Biochemist: The target is the anaerobic ribonucleoside-triphosphate reductase activating protein from Bacillota, or possibly one domain of it: MNIAAYIKTSMVDFDGHLGATVFTKGCNMICNYCHNRDLNDQSPTMDEAAILKHLEKRKGILTGVTLSGGEPTLQEDIINFATKVKQLGYAIKLDTNGSNPQILKALCRLGLVDYVAMDLKTAPNDYKAITGMDFEQVRESYNFVSTLKHYEFRTTMYPKVSFDDIAKLAKMVDTGHYVIQQYRPNHSEALKPYEDQELLTFAKEQGVRIRGVNENLNL

The starting design is a 63-residue minibinder: MSKEEIIKEIRELLYKLMKEHRKNYGHYQHGYHDYHHKNPFENLVEEILEIADYYLGFDDFDQ

A model of the two together, with the target as the first chain:
């Protein structure tokens, strides 16, 4: 596994779990808001054996592991790594862009993944303009994930993703398994995010869940 | 207190902290497009656990 980063204790990535998060290196989509897929990333590859040793030590305190990053399904040995993590007794959440349905299906059918979070970057008609891939390249994964018991689709509210595009997605998905998330860039050249109140109003109107906003705005 | 009792107390406190953190910050996730984000509460939790490892005899001194 080419591992770019490891969060030893995550309180936020896997609902119901105090867990760790593994960020894999490399992605096959070109998204304006995804700076972590930069091929010039000089972050040292973290040792897989050190991660497994940490997870062994944290048994009984941590209960989940999130596989995230660029795109975890690009890692040739992801099945072997996931197997070792499951053997330590952890639940696994997979974050994926859905571009590799064969590996996604294999992970799920082998019982290695307990929760799938699949990105829906924008409405299908605009998918290539935002991601560099046609939606048809992720449709098989979309259809498969929709059959799972424990999953979500999620969309980051990047400013070039319109509210009309999200309204189209909300009609396409089971809204009980769909969430929008505020765009939180960490660089000065990023586009200005939508205001939290705009997203809150829109989410209420559409009946969709929202994440990453300050719901306690005093107006 | 035994080592096992101390670990149970730490686990209970950490799960309470996790629930309180989620109430105040929503379900913001690191996601793969912001993996450099470091939550100071999560870092503090890991520092506490590393200190507990040392006193409970789990410390292997890897850096």
């Amino acid at each position: 596994m080419n591992i770019a980063a490891y969060i030893k204790t995550s309180m936020v990535d896997f609902d119901g779990h105090l867990g760790a998060t593994v960020f894999t290196k490399g992605c096959n989509m070109i998204c304006n808001y995804c700076h972590n897929r930069d091929l010039n990333d000089q972050s040292p590859t973290m040792d897989e054996a050190a991660i497994l040793k940490h997870l062994e030590k944290r048994k009984g305190i941590l209960t989940g592991v999130t596989l995230s990053g660029g795109e975890p399904t690009l890692q040739e040995d992801i099945i072997n790594f996931a197997t070792k993590v499951k053997q330590l007794g952890y639940a696994i959440k997979l974050d994926t862009n859905g571009s590799n349905p064969q590996i996604l299906k294999a992970l799920c059918r082998l019982g290695l993944v307990d929760y799938v979070a699949m990105d829906l970057k924008t409405a299908p008609n605009d998918y290539k303009a935002i991601t560099g891939m046609d939606f048809e390249q992720v449709r098989e994964s979309y259809n498969f994930v929709s059959t799972l018991k424990h999953y979500e689709f999620r969309t980051t509210m990047y400013p070039k993703v319109s509210f009309d595009d999200i309204a189209k997605l909300a009609k396409m998905v089971d809204t009980g398994h769909y969430v929008i998330q505020q765009y939180r860039p960490n660089h000065s050249e990023a586009l200005k995010p939508y205001e939290d109140q705009e997203l809150l109003t829109f989410a209420k109107e559409q009946g969709v869940r929202i994440r990453g906003v300050n719901e306690n705005l005093n107006l | 207190m035994s080592k096992e009792e101390i670990i149970k107390e730490i686990r209970e406190l950490l799960y309470k902290l996790m629930k309180e953190h989620r109430k105040n910050y929503g379900h913001y996730q690191h996601g793969y497009h912001d993996y450099h984000h470091k939550n100071p509460f999560e870092n503090l939790v890991e520092e506490i656990l590393e200190i507990a490892d040392y006193y409970l005899g789990f410390d292997d001194f890897d850096q």

Where does it sit?

Structural biologist: Its two helices lie against two target loops, K8 to L18 and R58 to T63, which mix greasy side chains such as M11, L18 and I61 with charged ones. The binder's connecting loop reaches toward target F23 and R211. All structures and outcomes here come from predictions of the interface, not from measurements.

Biochemist: What happens with E46V and D53T, both in helix 2?

Structural biologist: The calculation strongly disfavors them, and no reliable pose emerges. Binder E46 hydrogen-bonds to target T9 and pairs with R58, while D53 pairs with target K57 and R58. Removing two acids from this positive patch probably costs too much.

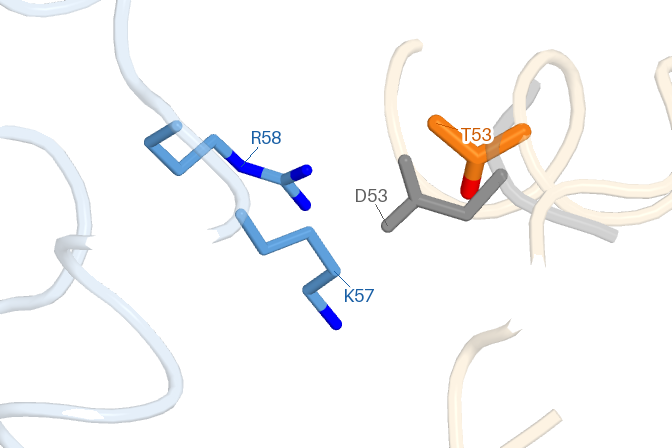
D53T on the earlier pose beside target K57 and R58, with the old side chain gray, the new one orange and target residues blue. These views use one predicted model apiece and draw its polar contacts as dashes; a bond that most other predictions lack is treated as absent in the text.

Biochemist: And L17I in helix 1 with L49F in helix 2?

Structural biologist: These are predicted to destabilize the complex severely, again leaving no trustworthy pose. The leucines rest on target M11 and on R58 and I61, respectively. Both replacements stay hydrophobic, so shape may be the problem.

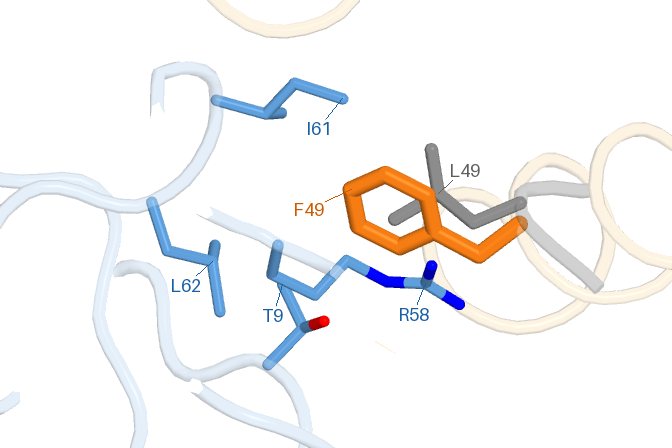
L49F with target T9, R58, I61 and L62.

Biochemist: What about H27V and Y32N in the binder's loop?

Structural biologist: The prediction hardly moves. Valine gives up histidine's hydrogen bond to target D15 but stays against R211 and makes a backbone bond with G212. Tyrosine only grazes the target, whereas asparagine meets its R154 and bonds to Q181. The starting design remains the current lead.

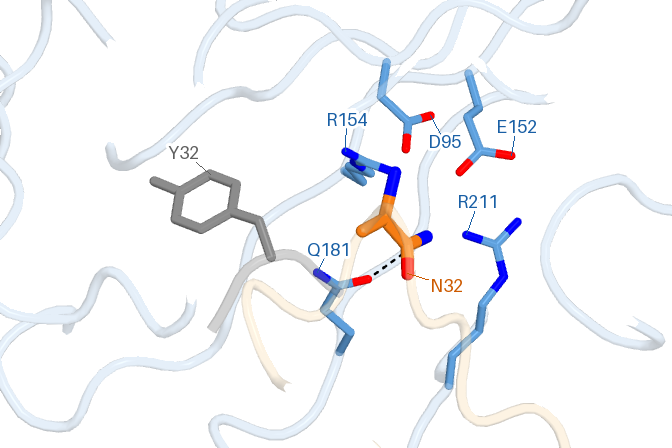
Y32N on the new pose, near target R154, Q181 and R211.

Biochemist: Suppose the candidate has Y32I and E46R.

Structural biologist: It is heavily disfavored, with no dependable pose. Arginine puts a positive charge where glutamate pairs with target R58. Repulsion is plausible, although isoleucine could contribute too.

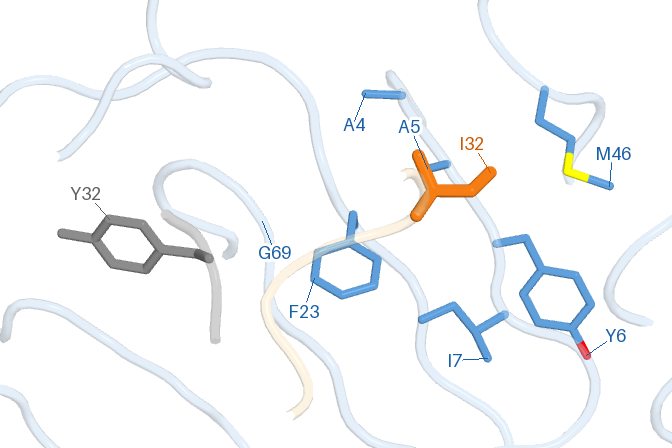
Y32I on the earlier pose, near target A5, I7 and F23.

Biochemist: How about R11H in helix 1 with E46D?

Structural biologist: This pair is predicted to stabilize the complex greatly and becomes the current lead. Histidine still lies against target I61 and bonds to its backbone, where arginine bonded to that of G60. Aspartate loses the R58 salt bridge but bonds to both the side chain and backbone of target T9. Shorter residues may let the helices settle better, as binder I10 now reaches target I61, but neither mutation can be credited alone.

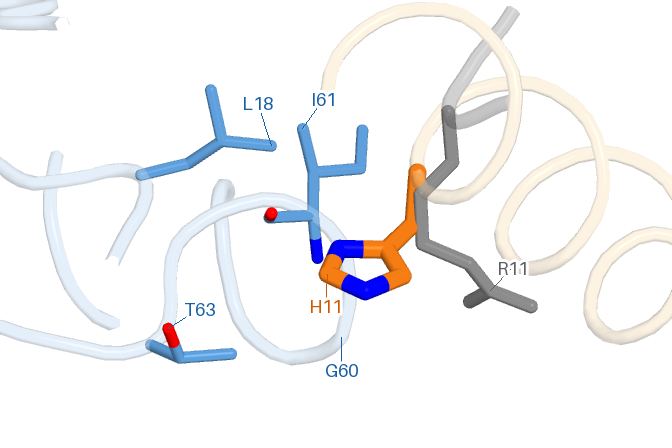
R11H with target L18, G60, I61 and T63.

Biochemist: What do I7L in helix 1 and D53G do?

Structural biologist: The calculation disfavors them sharply. Leucine keeps target I61 but loses G60. Glycine abandons the salt bridges to target K57 and R58 and tends to loosen helices, making it the likelier cause.

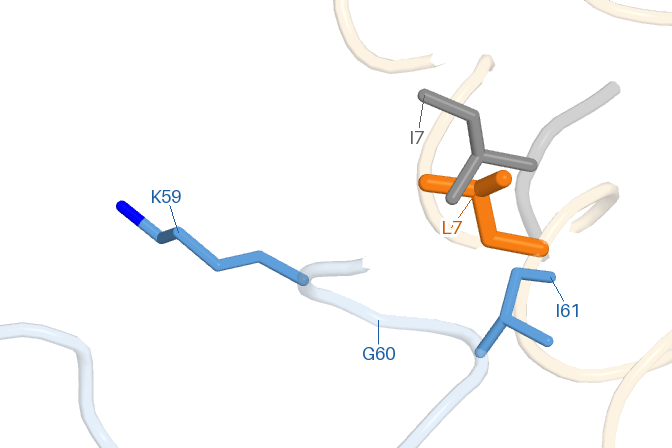
I7L with target K59, G60 and I61.

Biochemist: And M18F in helix 1 with E42T in helix 2?

Structural biologist: They are predicted to destabilize the complex. Phenylalanine trades target H17 for T9, and threonine loses glutamate's hydrogen bond to the target M11 backbone, probably for lack of reach. The binder shifts, pulling its L14, L17 and H21 off their partners.

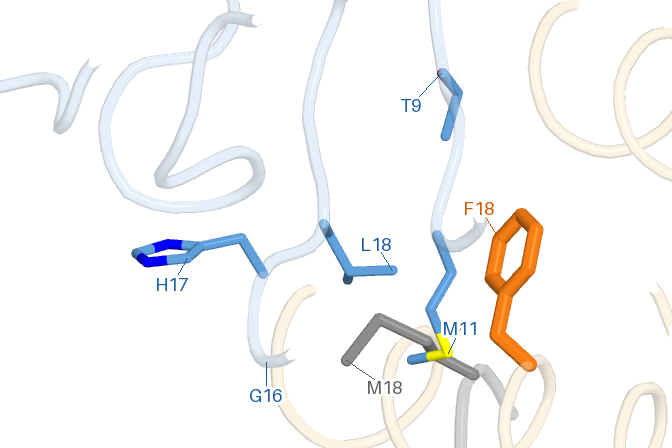
M18F with target T9, M11, H17 and L18.

Biochemist: Do G31R and H33Y in the loop change anything?

Structural biologist: The calculation is indifferent, so the current lead stays. Arginine only brushes target H35 and N36, where glycine had no lasting contact, and tyrosine loses histidine's faint touch on N36.

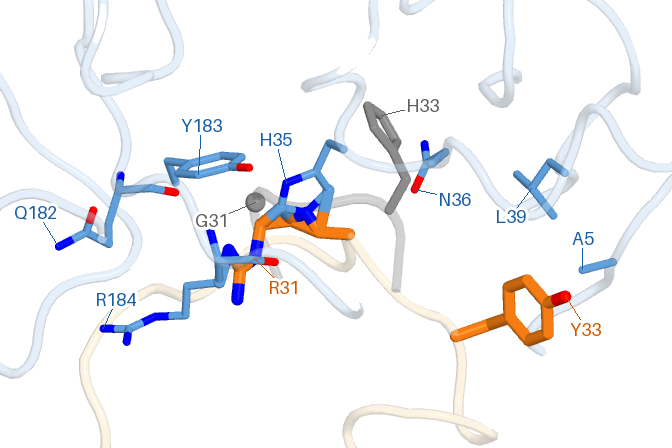
H33Y and G31R on the new pose, near target H35, N36 and L39.

Biochemist: What of H21T in helix 1 with Y32F?

Structural biologist: This candidate is neither favored nor disfavored, and is not kept. Threonine retains little of histidine's contact with target M11. Phenylalanine skims target F23 and G69, where tyrosine had no steady partner. Neither position seems decisive in this pose.

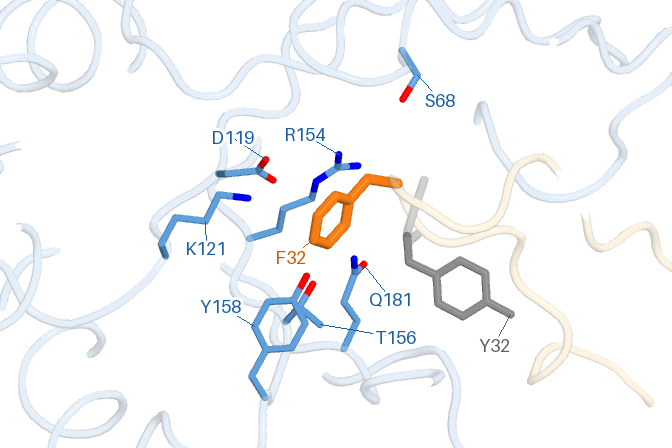
Y32F with target R154, Y158 and Q181.

Biochemist: What if R22Y in helix 1 comes with D46E?

Structural biologist: The calculation disfavors that. Tyrosine lies on target M11 and V12 but forfeits arginine's salt bridge to D15. Glutamate regains target R58 while losing the T9 backbone bond. Either loss could matter, and a restored salt bridge does not guarantee a gain.

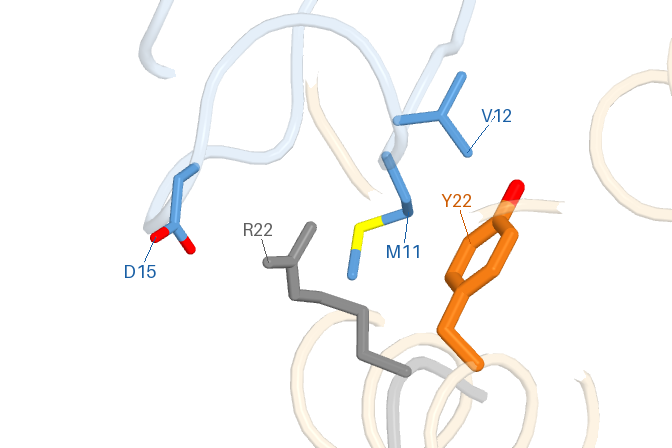
R22Y with target M11, V12 and D15.

Biochemist: How do M18K and the loop mutation G26P fare?

Structural biologist: They are predicted to stabilize the complex, and both enter the current lead. Like methionine, lysine lays its carbon chain on target M11 and L18, but it also hydrogen-bonds to the backbone of D13, F14 and H17. An amine suits a loop's exposed carbonyls. Proline meets target V213 and N214, where glycine had no stable contact, and may stiffen the binder's loop. Their shares cannot be separated.

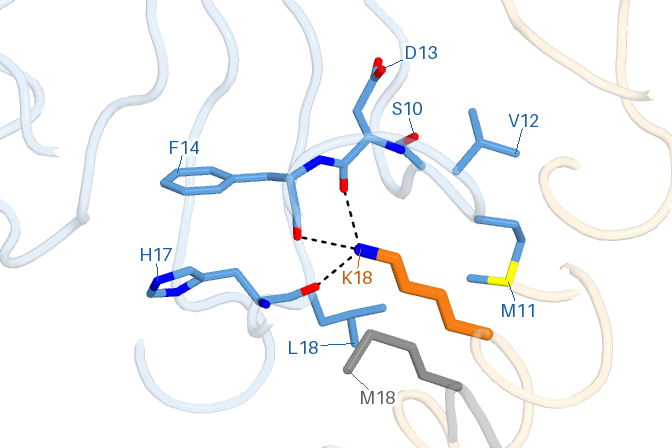
M18K with target M11, D13, F14, H17 and L18.

Biochemist: And L14V in helix 1 with L49V?

Structural biologist: A large destabilization is predicted. The valines keep the leucines' target partners, L18 for position 14 and R58 and I61 for 49. However, the pose moves and binder I10 and H11 lose contact with the I61 side chain. Valine's shorter reach and poorer fit to helices may explain it.

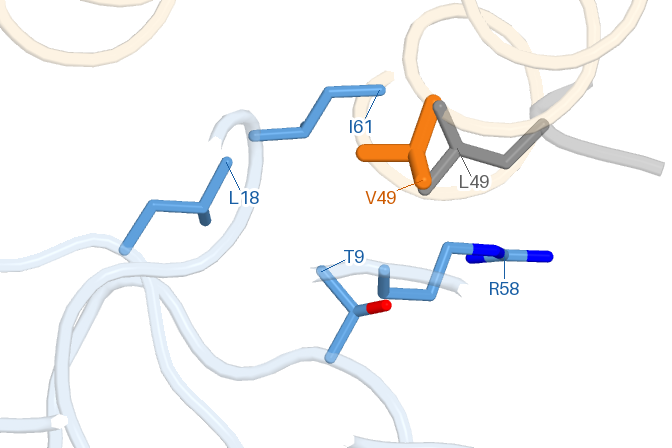
L49V with target T9, L18, R58 and I61.

Biochemist: What about H27E together with G31R?

Structural biologist: The predicted stability is about level, so neither is kept. Arginine replaces glycine's backbone bond to target N36 with packing on I7, V12 and F23, a bond to S10 and a salt bridge to D13. Glutamate loses histidine's contacts with target D196 and V213, and the shifted helix 1 sheds contacts with M11 and L18. Gains and losses apparently cancel.

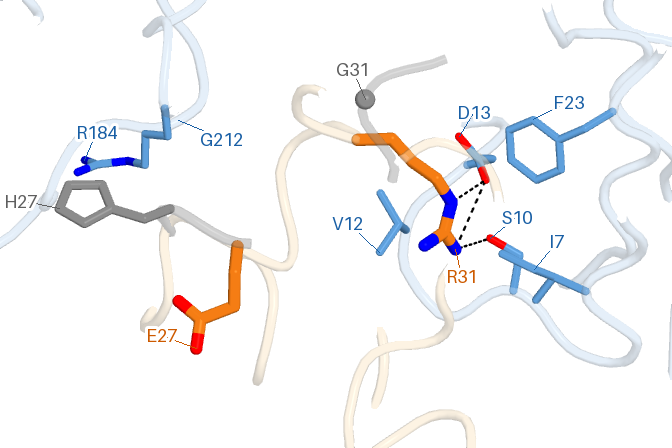
G31R and H27E with target I7, S10, V12, D13 and F23.

Biochemist: What comes of I7K with the loop mutation Y35P?

Structural biologist: The calculation favors this candidate, making it the current lead. Lysine preserves isoleucine's packing on target G60 and I61 and adds bonds to the K57 and K59 backbone. Proline keeps tyrosine's contact with target A5 and also meets the hydrophobic F23 and L39. Either or both could be responsible.

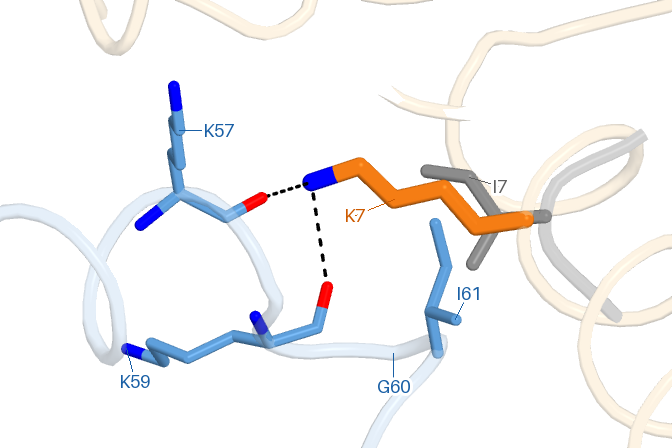
I7K with target K57, K59, G60 and I61.

Biochemist: And L14G with D59S, in the binder's tail?

Structural biologist: These are predicted to destabilize the complex. Glycine leaves target L18 almost uncovered, and serine drops aspartate's salt bridge to target K57. A hydrophobic contact and a charge pair go together, so the cause is ambiguous.

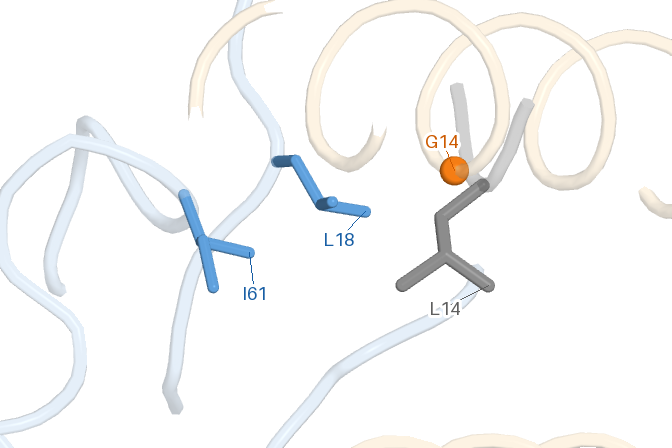
L14G with target L18 and I61.

Biochemist: What do H37W and K38V in the loop do?

Structural biologist: They leave the prediction essentially unchanged and are not kept. Neither position holds a contact with the target before or after, so the greasier side chains presumably have nothing to bury against.

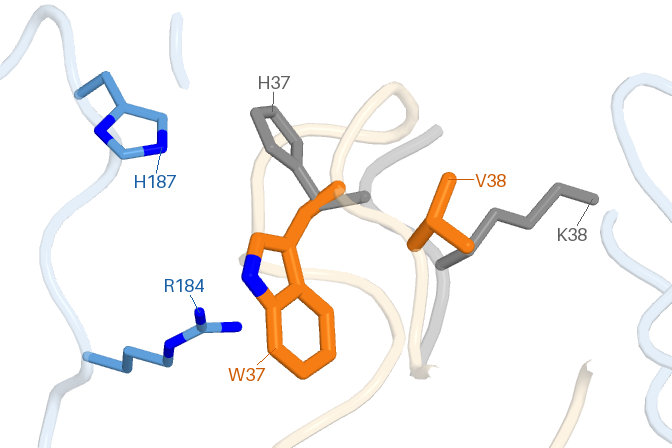
H37W and K38V with target R184 and H187.

Biochemist: Which design comes out best overall?

Structural biologist: The one carrying I7K, R11H, M18K, G26P, Y35P and E46D. The calculation favors it strongly over the start, and its modelled interface is confident: MSKEEIKKEIHELLYKLKKEHRKNYPHYQHGYHDPHHKNPFENLVDEILEIADYYLGFDDFDQ

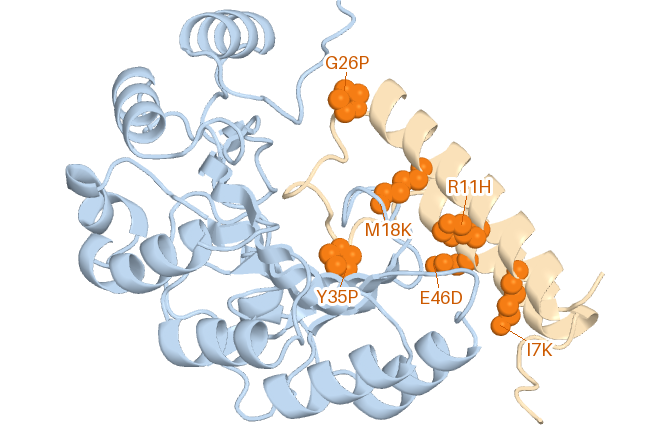
The final complex, with the target pale blue, the binder pale orange and side chains changed from the start as orange spheres.

Biochemist: So what does this target want from a binder?

Structural biologist: The predictions favor helix 1 residues that pack on the target's loops while bonding to their backbone: lysine at 7 and 18, and histidine at 11. They favor leucine at binder 14 and 49, against target L18 and R58, and prolines at 26 and 35, against the target's V213 and F23 patches. Charges should complement the target, with binder R22 facing D15, and D53 and D59 facing the basic stretch around K57. Binder D46 and E42 supply hydrogen bonds to target T9 and M11.

Candidates that strip those acids, put arginine at 46, resize the leucines or bring aromatics to 18 or 22 are disfavored. The replacements at binder 27, 31, 33, 37 and 38 bring no predicted gain. Since every mutation comes with a partner, these preferences for individual positions remain inferences.